The target was a putative bacterial transcriptional regulator of the ModE family, or possibly one domain of it. Its binding site combined a helical surface, bearing aromatic side chains and lysines, with neighboring strands and loops rich in glycine, serine and threonine.

Target sequence: MRAVKSRVWIEEDGQVFLGYGRVELLKNIEKTQSISAAAKAMNMSYKKAWSLINSMNTLSDTPLVITNTGGKSGGGTVLTAYGKSMIAEFEKLNTACETFLDEKYEDLKEA

The starting design, a helical minibinder of 71 residues: STMTLDELEDLLDRLETAVENGELTLDQAEDMAMDGVGAAIAGSTDSEEFDARLERRMDRFMRFLSRERNQ

Predicted starting complex, target first:
């Protein structure tokens, strides 16, 4: 079956900020509360996972991922409210793009 | 801060011992390990040998934590 496909990403200062892989990594961190466990779950190298998180946190005035190393729970890695909002924004944008392209492709087939 | 890959491996050995002794939680040890990975990346010149060695050692560390979690 023929279908139209797309790929979107968001840049900050000419650098990739968010895309499919980065958002998947953030979701896995939210689920596992661990960068290393998230990397393992995705078959992503630990070096790459660390580098992607560091990049996103550095490109933004507000970190997306923080660590509670000396806190009340004795550790854990969590998304900030900003990080969660950026996932939602990316997914909303991606869905809108996919819907638009699907509609336009169906129009072409009906012509 | 930076460290060598040898220093990272020493850190991971100490983290494993601290977990076994009940001195750290699994989450604390994982967070400290990833801080160490960051320091090792900052202290390195990129190479295939560095990447492969880091990934093997971290895989071993994660298998250790998995075993501890199941005990």
């Amino acid at each position: 079956m023929r279908a139209v496909k797309s790929r979107v990403w968001i840049e900050e200062d000419g650098q990739v900020f968010l895309g499919y892989g980065r958002v998947e990594l953030l979701k896995n961190i939210e689920k596992t509360q661990s960068i290393s466990a998230a990397a393992k779950a995705m078959n992503m190298s630990y070096k790459k996972a660390w580098s992607l998180i560091n990049s996103m946190n550095t490109l933004s005035d507000t970190p997306l991922v923080i660590t509670n190393t000396g806190g009340k729970s004795g550790g854990g890695t969590v998304l900030t409210a900003y990080g969660k909002s950026m996932i939602a924004e990316f997914e909303k944008l991606n869905t809108a793009c996919e819907t638009f392209l699907d509609e336009k492709y169906e129009d072409l087939k009906e012509a | 801060s930076t460290m060598t890959l040898d220093e990272l491996e020493d850190l991971l050995d100490r983290l494993e011992t601290a977990v076994e002794n009940g001195e750290l939680t699994l989450d604390q040890a994982e967070d400290m390990a990833m801080d160490g990975v960051g320091a090792a990346i900052a202290g390195s010149t990129d190479s295939e040998e560095f990447d492969a060695r880091l990934e093997r050692r971290m895989d071993r560390f994660m298998r250790f934590l998995s075993r501890e979690r199941n005990q």

Each variant was made from the best design so far, called the parent sequence. All structures and binding outcomes here were computer predictions, and none was measured.

## Variant 1: M34L

Replacing M34 with leucine in the binder's second helix gave a far poorer predicted binder. The methionine had nestled against the target's I35, S36 and W50, whereas the variant could not be placed reliably. Leucine is also hydrophobic, so this patch may have needed the reach and flexibility of an unbranched chain.

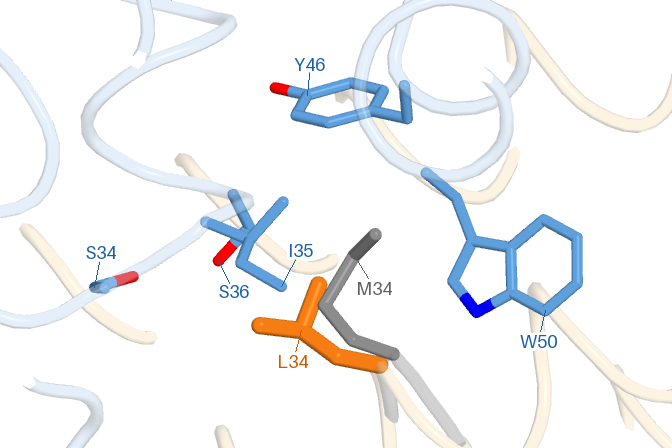
M34L is overlaid on the parent's pose, with the old side chain gray, the new one orange and target residues, including I35, S36 and W50, blue. Throughout, dashed lines are the polar contacts of just the one model drawn; the text follows the consensus of the predictions, so the two can differ.

## Variant 2: M58L/D59W

The double replacement M58L/D59W, in the third helix, scored far below the parent sequence. M58 had rested on the target's Y46, while D59 had hydrogen-bonded to that tyrosine and formed a salt bridge with the target's K40. No dependable complex emerged, and the cause could have been the branched leucine, the lost charge or the bulky tryptophan.

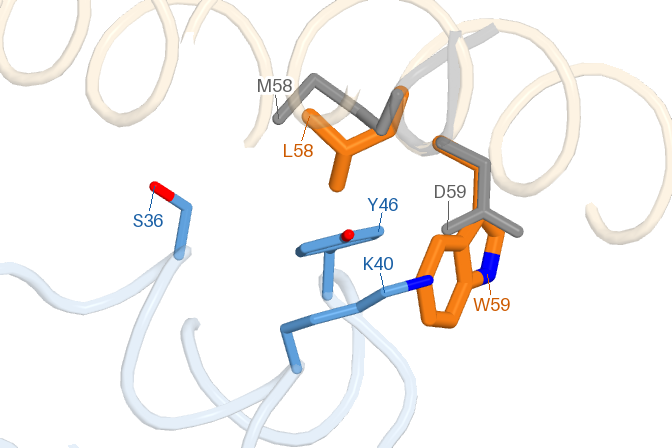
M58L/D59W is laid onto the parent's pose beside target residues S36, K40 and Y46.

## Variant 3: E55I

The predicted effect of E55I, also in the third helix, was strongly negative. The glutamate had lain against the target's S45 and Y46 and hydrogen-bonded to the backbone of its Y46 and K47. An isoleucine side chain cannot make such bonds, which probably explained why no convincing binding mode remained.

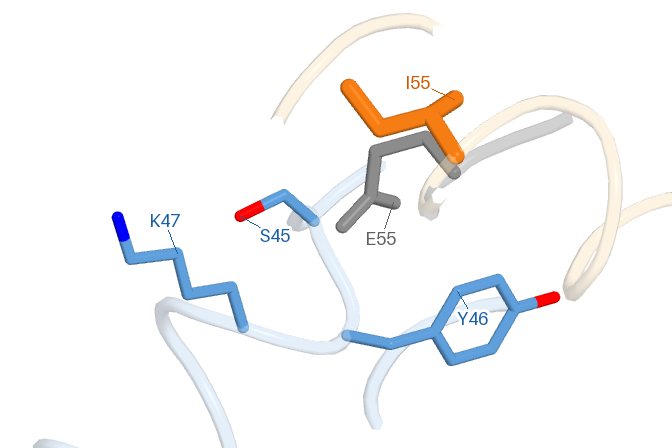
E55I is superimposed on the parent's pose near target residues S45, Y46 and K47.

## Variant 4: E55N

E55N put asparagine at the same position and made a much poorer predicted binder, with no trustworthy placement. Asparagine can form hydrogen bonds, but it is neutral and shorter than glutamate. Polarity alone was apparently not enough to hold the target's backbone.

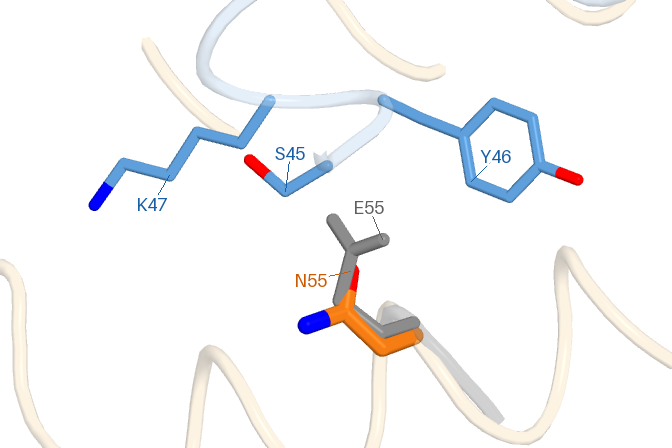
E55N appears on the parent's pose with target residues S45, Y46 and K47.

## Variant 5: T25V

T25V, in the loop before the second helix, scored above the parent sequence. Threonine had hydrogen-bonded to the backbone of the target's G74, while valine, similar in shape but lacking the hydroxyl, only grazed that glycine. The bond seemed dispensable, although the contacts did not explain the gain. This variant became the parent sequence.

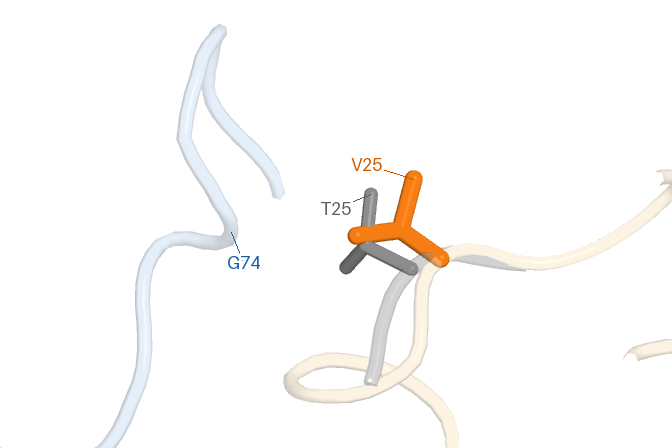
T25V is shown next to the target's G74.

## Variant 6: M34I

With M34I, the design fell far below its new parent sequence. Methionine's fit against the target's I35, S36 and W50 gave way to an uncertain placement. Like leucine, isoleucine is branched and reaches less far, which strengthened the inference that shape mattered here as well as hydrophobicity.

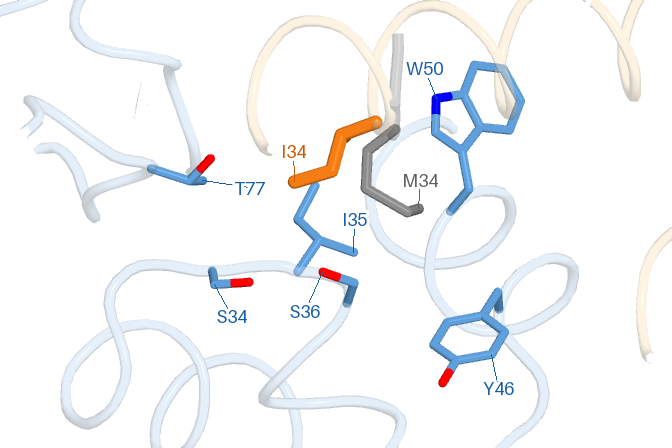
M34I is overlaid on the parent's pose among target residues including I35, S36 and W50.

## Variant 7: D27A/M62E

Combining D27A in the second helix with M62E in the third had a negative predicted effect. D27 had no stable contact in the parent sequence, whereas alanine leaned on the target's T69. M62 had packed against the target's S36 and Y46; glutamate kept the S36 contact and hydrogen-bonded to the target's S34, but left the tyrosine.

The binder shifted, and its E30 traded hydrogen bonds with the target's S34 and S36 for one to the backbone of the target's G76, which binder residue D31 released. The new contacts evidently did not make up for the old ones.

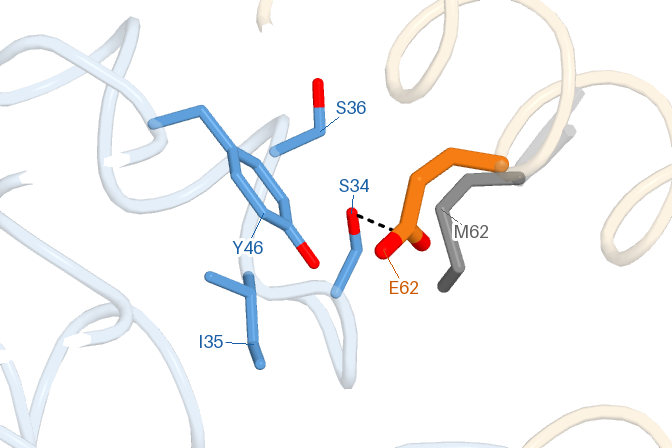
M62E is shown near target residues S34, S36 and Y46, with the old binder laid onto the new pose.

## Variant 8: M62E

On its own, M62E produced a far poorer predicted binder. The glutamate hydrogen-bonded to the target's S34 and to the backbone of its I35 and S36, but again gave up the target's Y46. The binder shifted here too, and its E30 lost both serine bonds.

Nonpolar packing on the tyrosine therefore seemed worth more than extra hydrogen bonds from a displaced position. The milder decline in variant 7 suggested that D27A had softened the damage.

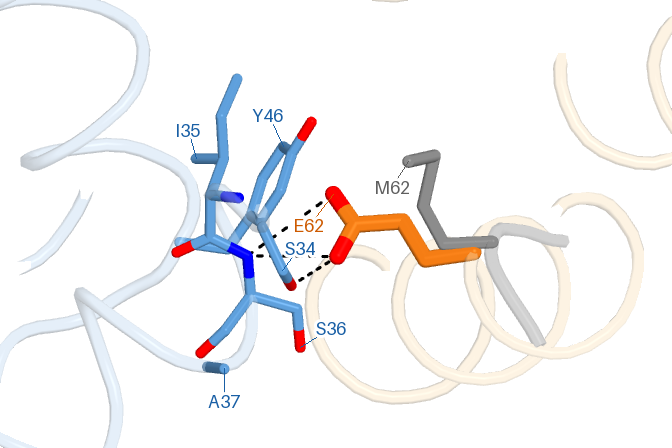
M62E is seen with target residues S34, I35, S36 and Y46, with the old binder superimposed on the new pose.

## Variant 9: D31Q

D31Q, in the second helix, scored far below the parent sequence. Aspartate had sat against the target's T67 and G76, hydrogen-bonding to that glycine's backbone and to the target's T77. Glutamine found no lasting partner, and the binder adopted a different pose. These strands appeared to suit a short carboxylate better than a longer, neutral amide.

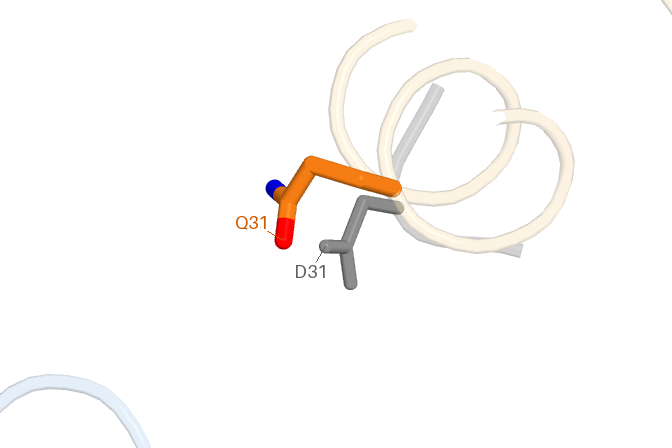
D31Q is shown with the old binder laid onto the new pose and no target residue close enough to draw.

## Variant 10: D27A/E55D

The predicted effect of D27A/E55D was large and negative. Alanine touched the target's G75, while the new aspartate retained only the target's S45 and lost both of glutamate's backbone bonds. Elsewhere, binder L54 gained contact with target K47, but hydrogen bonds from binder D31 to target T77 and from binder D59 to target Y46 disappeared. Shortening the acid at position 55 was a plausible cause, though that replacement was not tested alone.

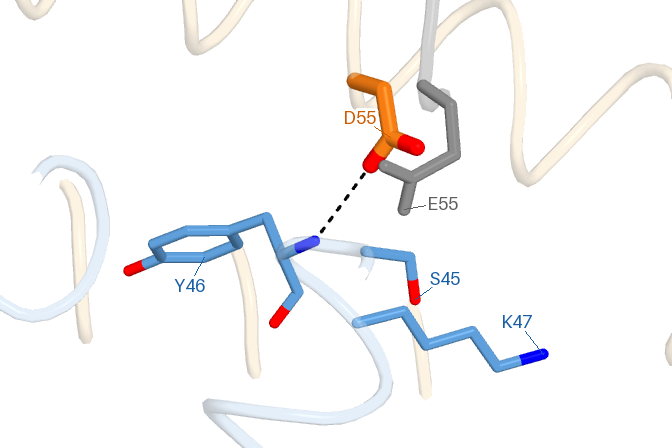
E55D is drawn with target residues S45, Y46 and K47.

## Variant 11: M34G

M34G removed the side chain altogether and yielded a much poorer predicted binder. Where methionine had covered the target's I35, S36 and W50, glycine merely brushed the tryptophan, and the binder sat differently. Lost packing was the likely reason, perhaps compounded by glycine's tendency to loosen helices.

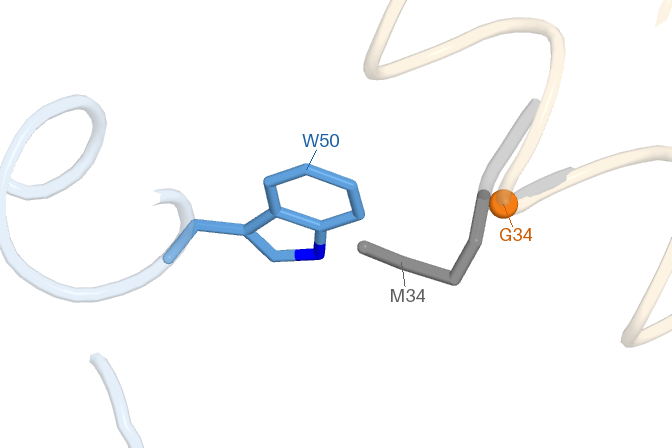
M34G appears beside the target's W50, with the old binder overlaid on the new pose.

## Variant 12: L5I/E55D

Pairing L5I, in the first helix, with E55D left the design far below the parent sequence. Position 5 had no consistent contact with the target before or after. This time aspartate kept the target's S45 and the backbone bond to its Y46, but lost the packing on that tyrosine and the backbone bond to its K47.

Binder L54 again met target K47, and binder E30 lost its bond to target S36. Although L5I could have affected the fold, both E55D variants suggested that the same charge was insufficient without glutamate's length.

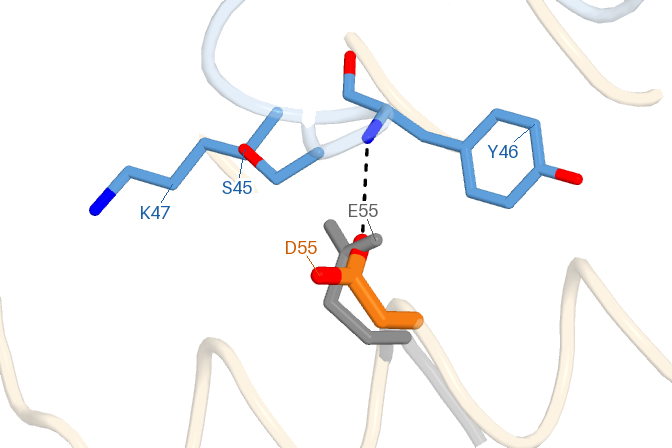
E55D is viewed alongside the target's S45, Y46 and K47.

## Variant 13: E30F/M58L

E30F/M58L was a far poorer predicted binder. E30, in the second helix, had hydrogen-bonded to the target's S34 and S36, which a phenylalanine ring could not do, and M58 had lain on the target's Y46. The variant had no reliable pose to inspect. M58L had now appeared in two steep declines, but always with another replacement, so its own share remained unclear.

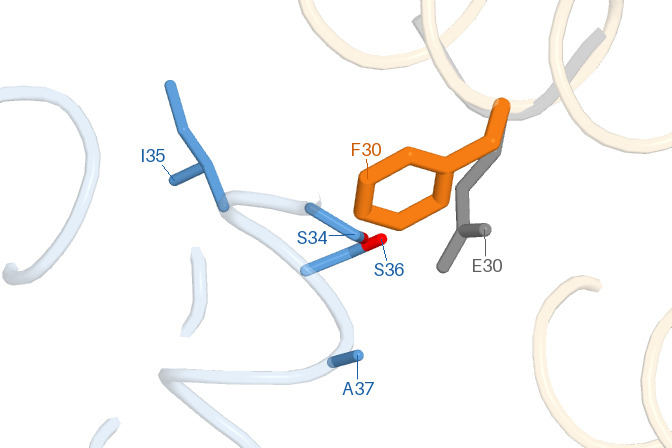
E30F is laid onto the parent's pose near target residues S34, S36 and A37.

## Variant 14: D46N/M58R

For D46N/M58R, the predicted effect was sharply negative. D46, in the loop between the second and third helices, had formed a salt bridge with the target's K47, and asparagine removed that charge. Arginine put a positive charge where methionine had met the target's Y46. Either could have been unwelcome on a lysine-bearing surface, and no credible complex was found.

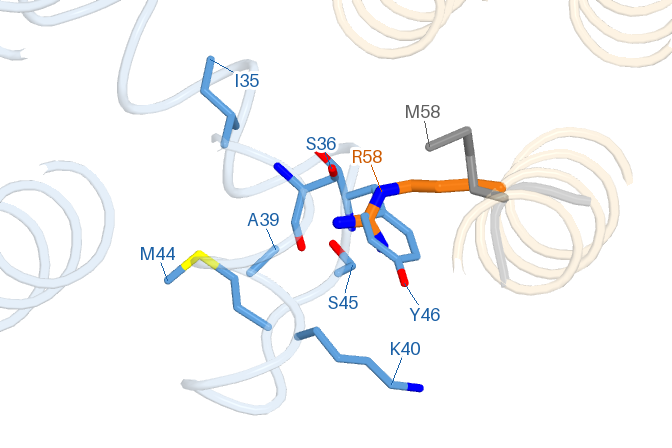
M58R is superimposed on the parent's pose among target residues including S36, K40 and Y46.

## Variant 15: E30T/D31Q

The neighboring replacements E30T/D31Q scored far below the parent sequence. They removed two acids that had hydrogen-bonded to the target's S34, S36, G76 and T77, and the binder's position became uncertain. Because D31Q had been very damaging alone, this result said little about threonine at position 30.

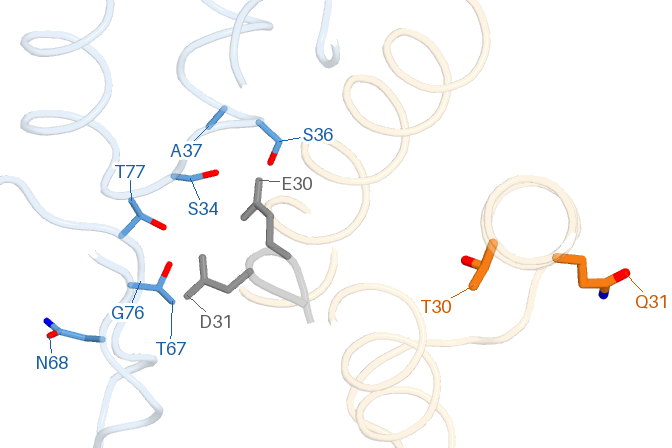
E30T/D31Q is overlaid on the parent's pose with target residues including S34, S36, T67, G76 and T77.

## Variant 16: V25L/E30P

V25L/E30P was a better predicted binder and became the parent sequence. Leucine gave up valine's faint contact with the target's G74, and proline only skimmed the target's S34 and S36, where glutamate had made hydrogen bonds. Binder D59 also lost its bond to target Y46.

These losses did not explain the improvement. Proline restricts the backbone and might have adjusted the early part of the second helix, but neither replacement could be credited separately.

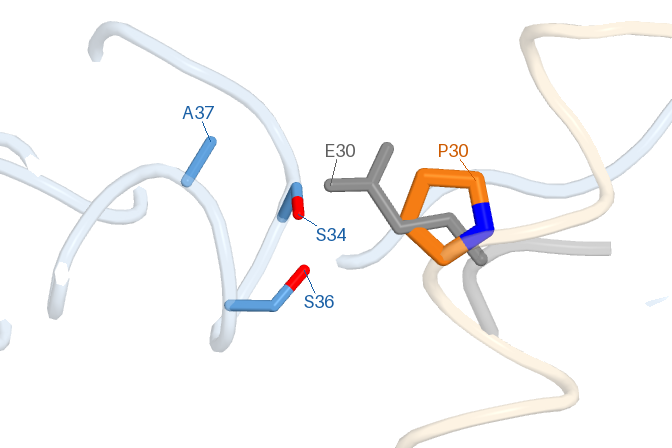
E30P is shown with target residues S34, S36 and A37.

## The resulting design

The best design was variant 16, which scored above the starting design and had a confidently predicted interface. It differed from the start by T25L/E30P, with position 25 having passed through valine.

Final sequence: STMTLDELEDLLDRLETAVENGELLLDQAPDMAMDGVGAAIAGSTDSEEFDARLERRMDRFMRFLSRERNQ

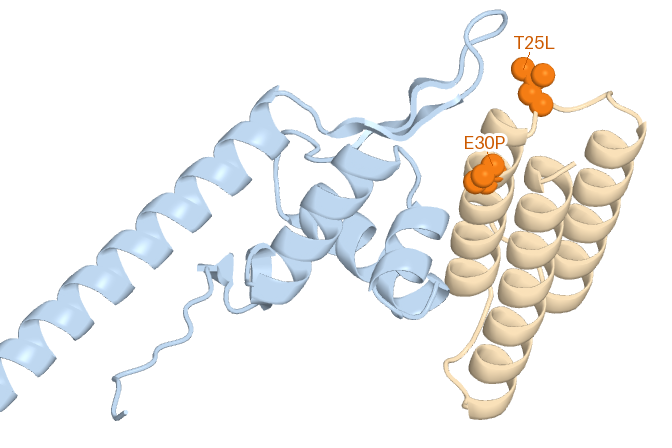
The whole final complex shows the target in pale blue, the binder in pale orange and the side chains that differ from the start as orange spheres.

## What this target wanted from a binder

The predictions favored flexible, nonpolar side chains over the target's aromatic residues. Binder M34, against target I35, S36 and W50, was the clearest case, followed by binder M62 on target S36 and Y46. Binder M58 also lay on that tyrosine, though it was only changed in pairs. The binder's I41 and L54 added packing on target K47 but were never varied.

Around this center, the predictions favored acids of particular lengths: glutamate at binder position 55 to reach the backbone of target Y46 and K47, and aspartate at position 31 for target G76 and T77. Salt bridges from binder D46 and D51 to target K47, and from binder D59 to target K40, persisted without being tested individually. Positions 25 and 30 did not need their hydrogen bonds, and accepted leucine and proline together.

The changes to avoid, by these predictions, were branching or removing the side chain at binder position 34, putting an acid at 62, shortening or neutralizing the glutamate at 55, and exchanging the aspartate at 31 for a longer amide.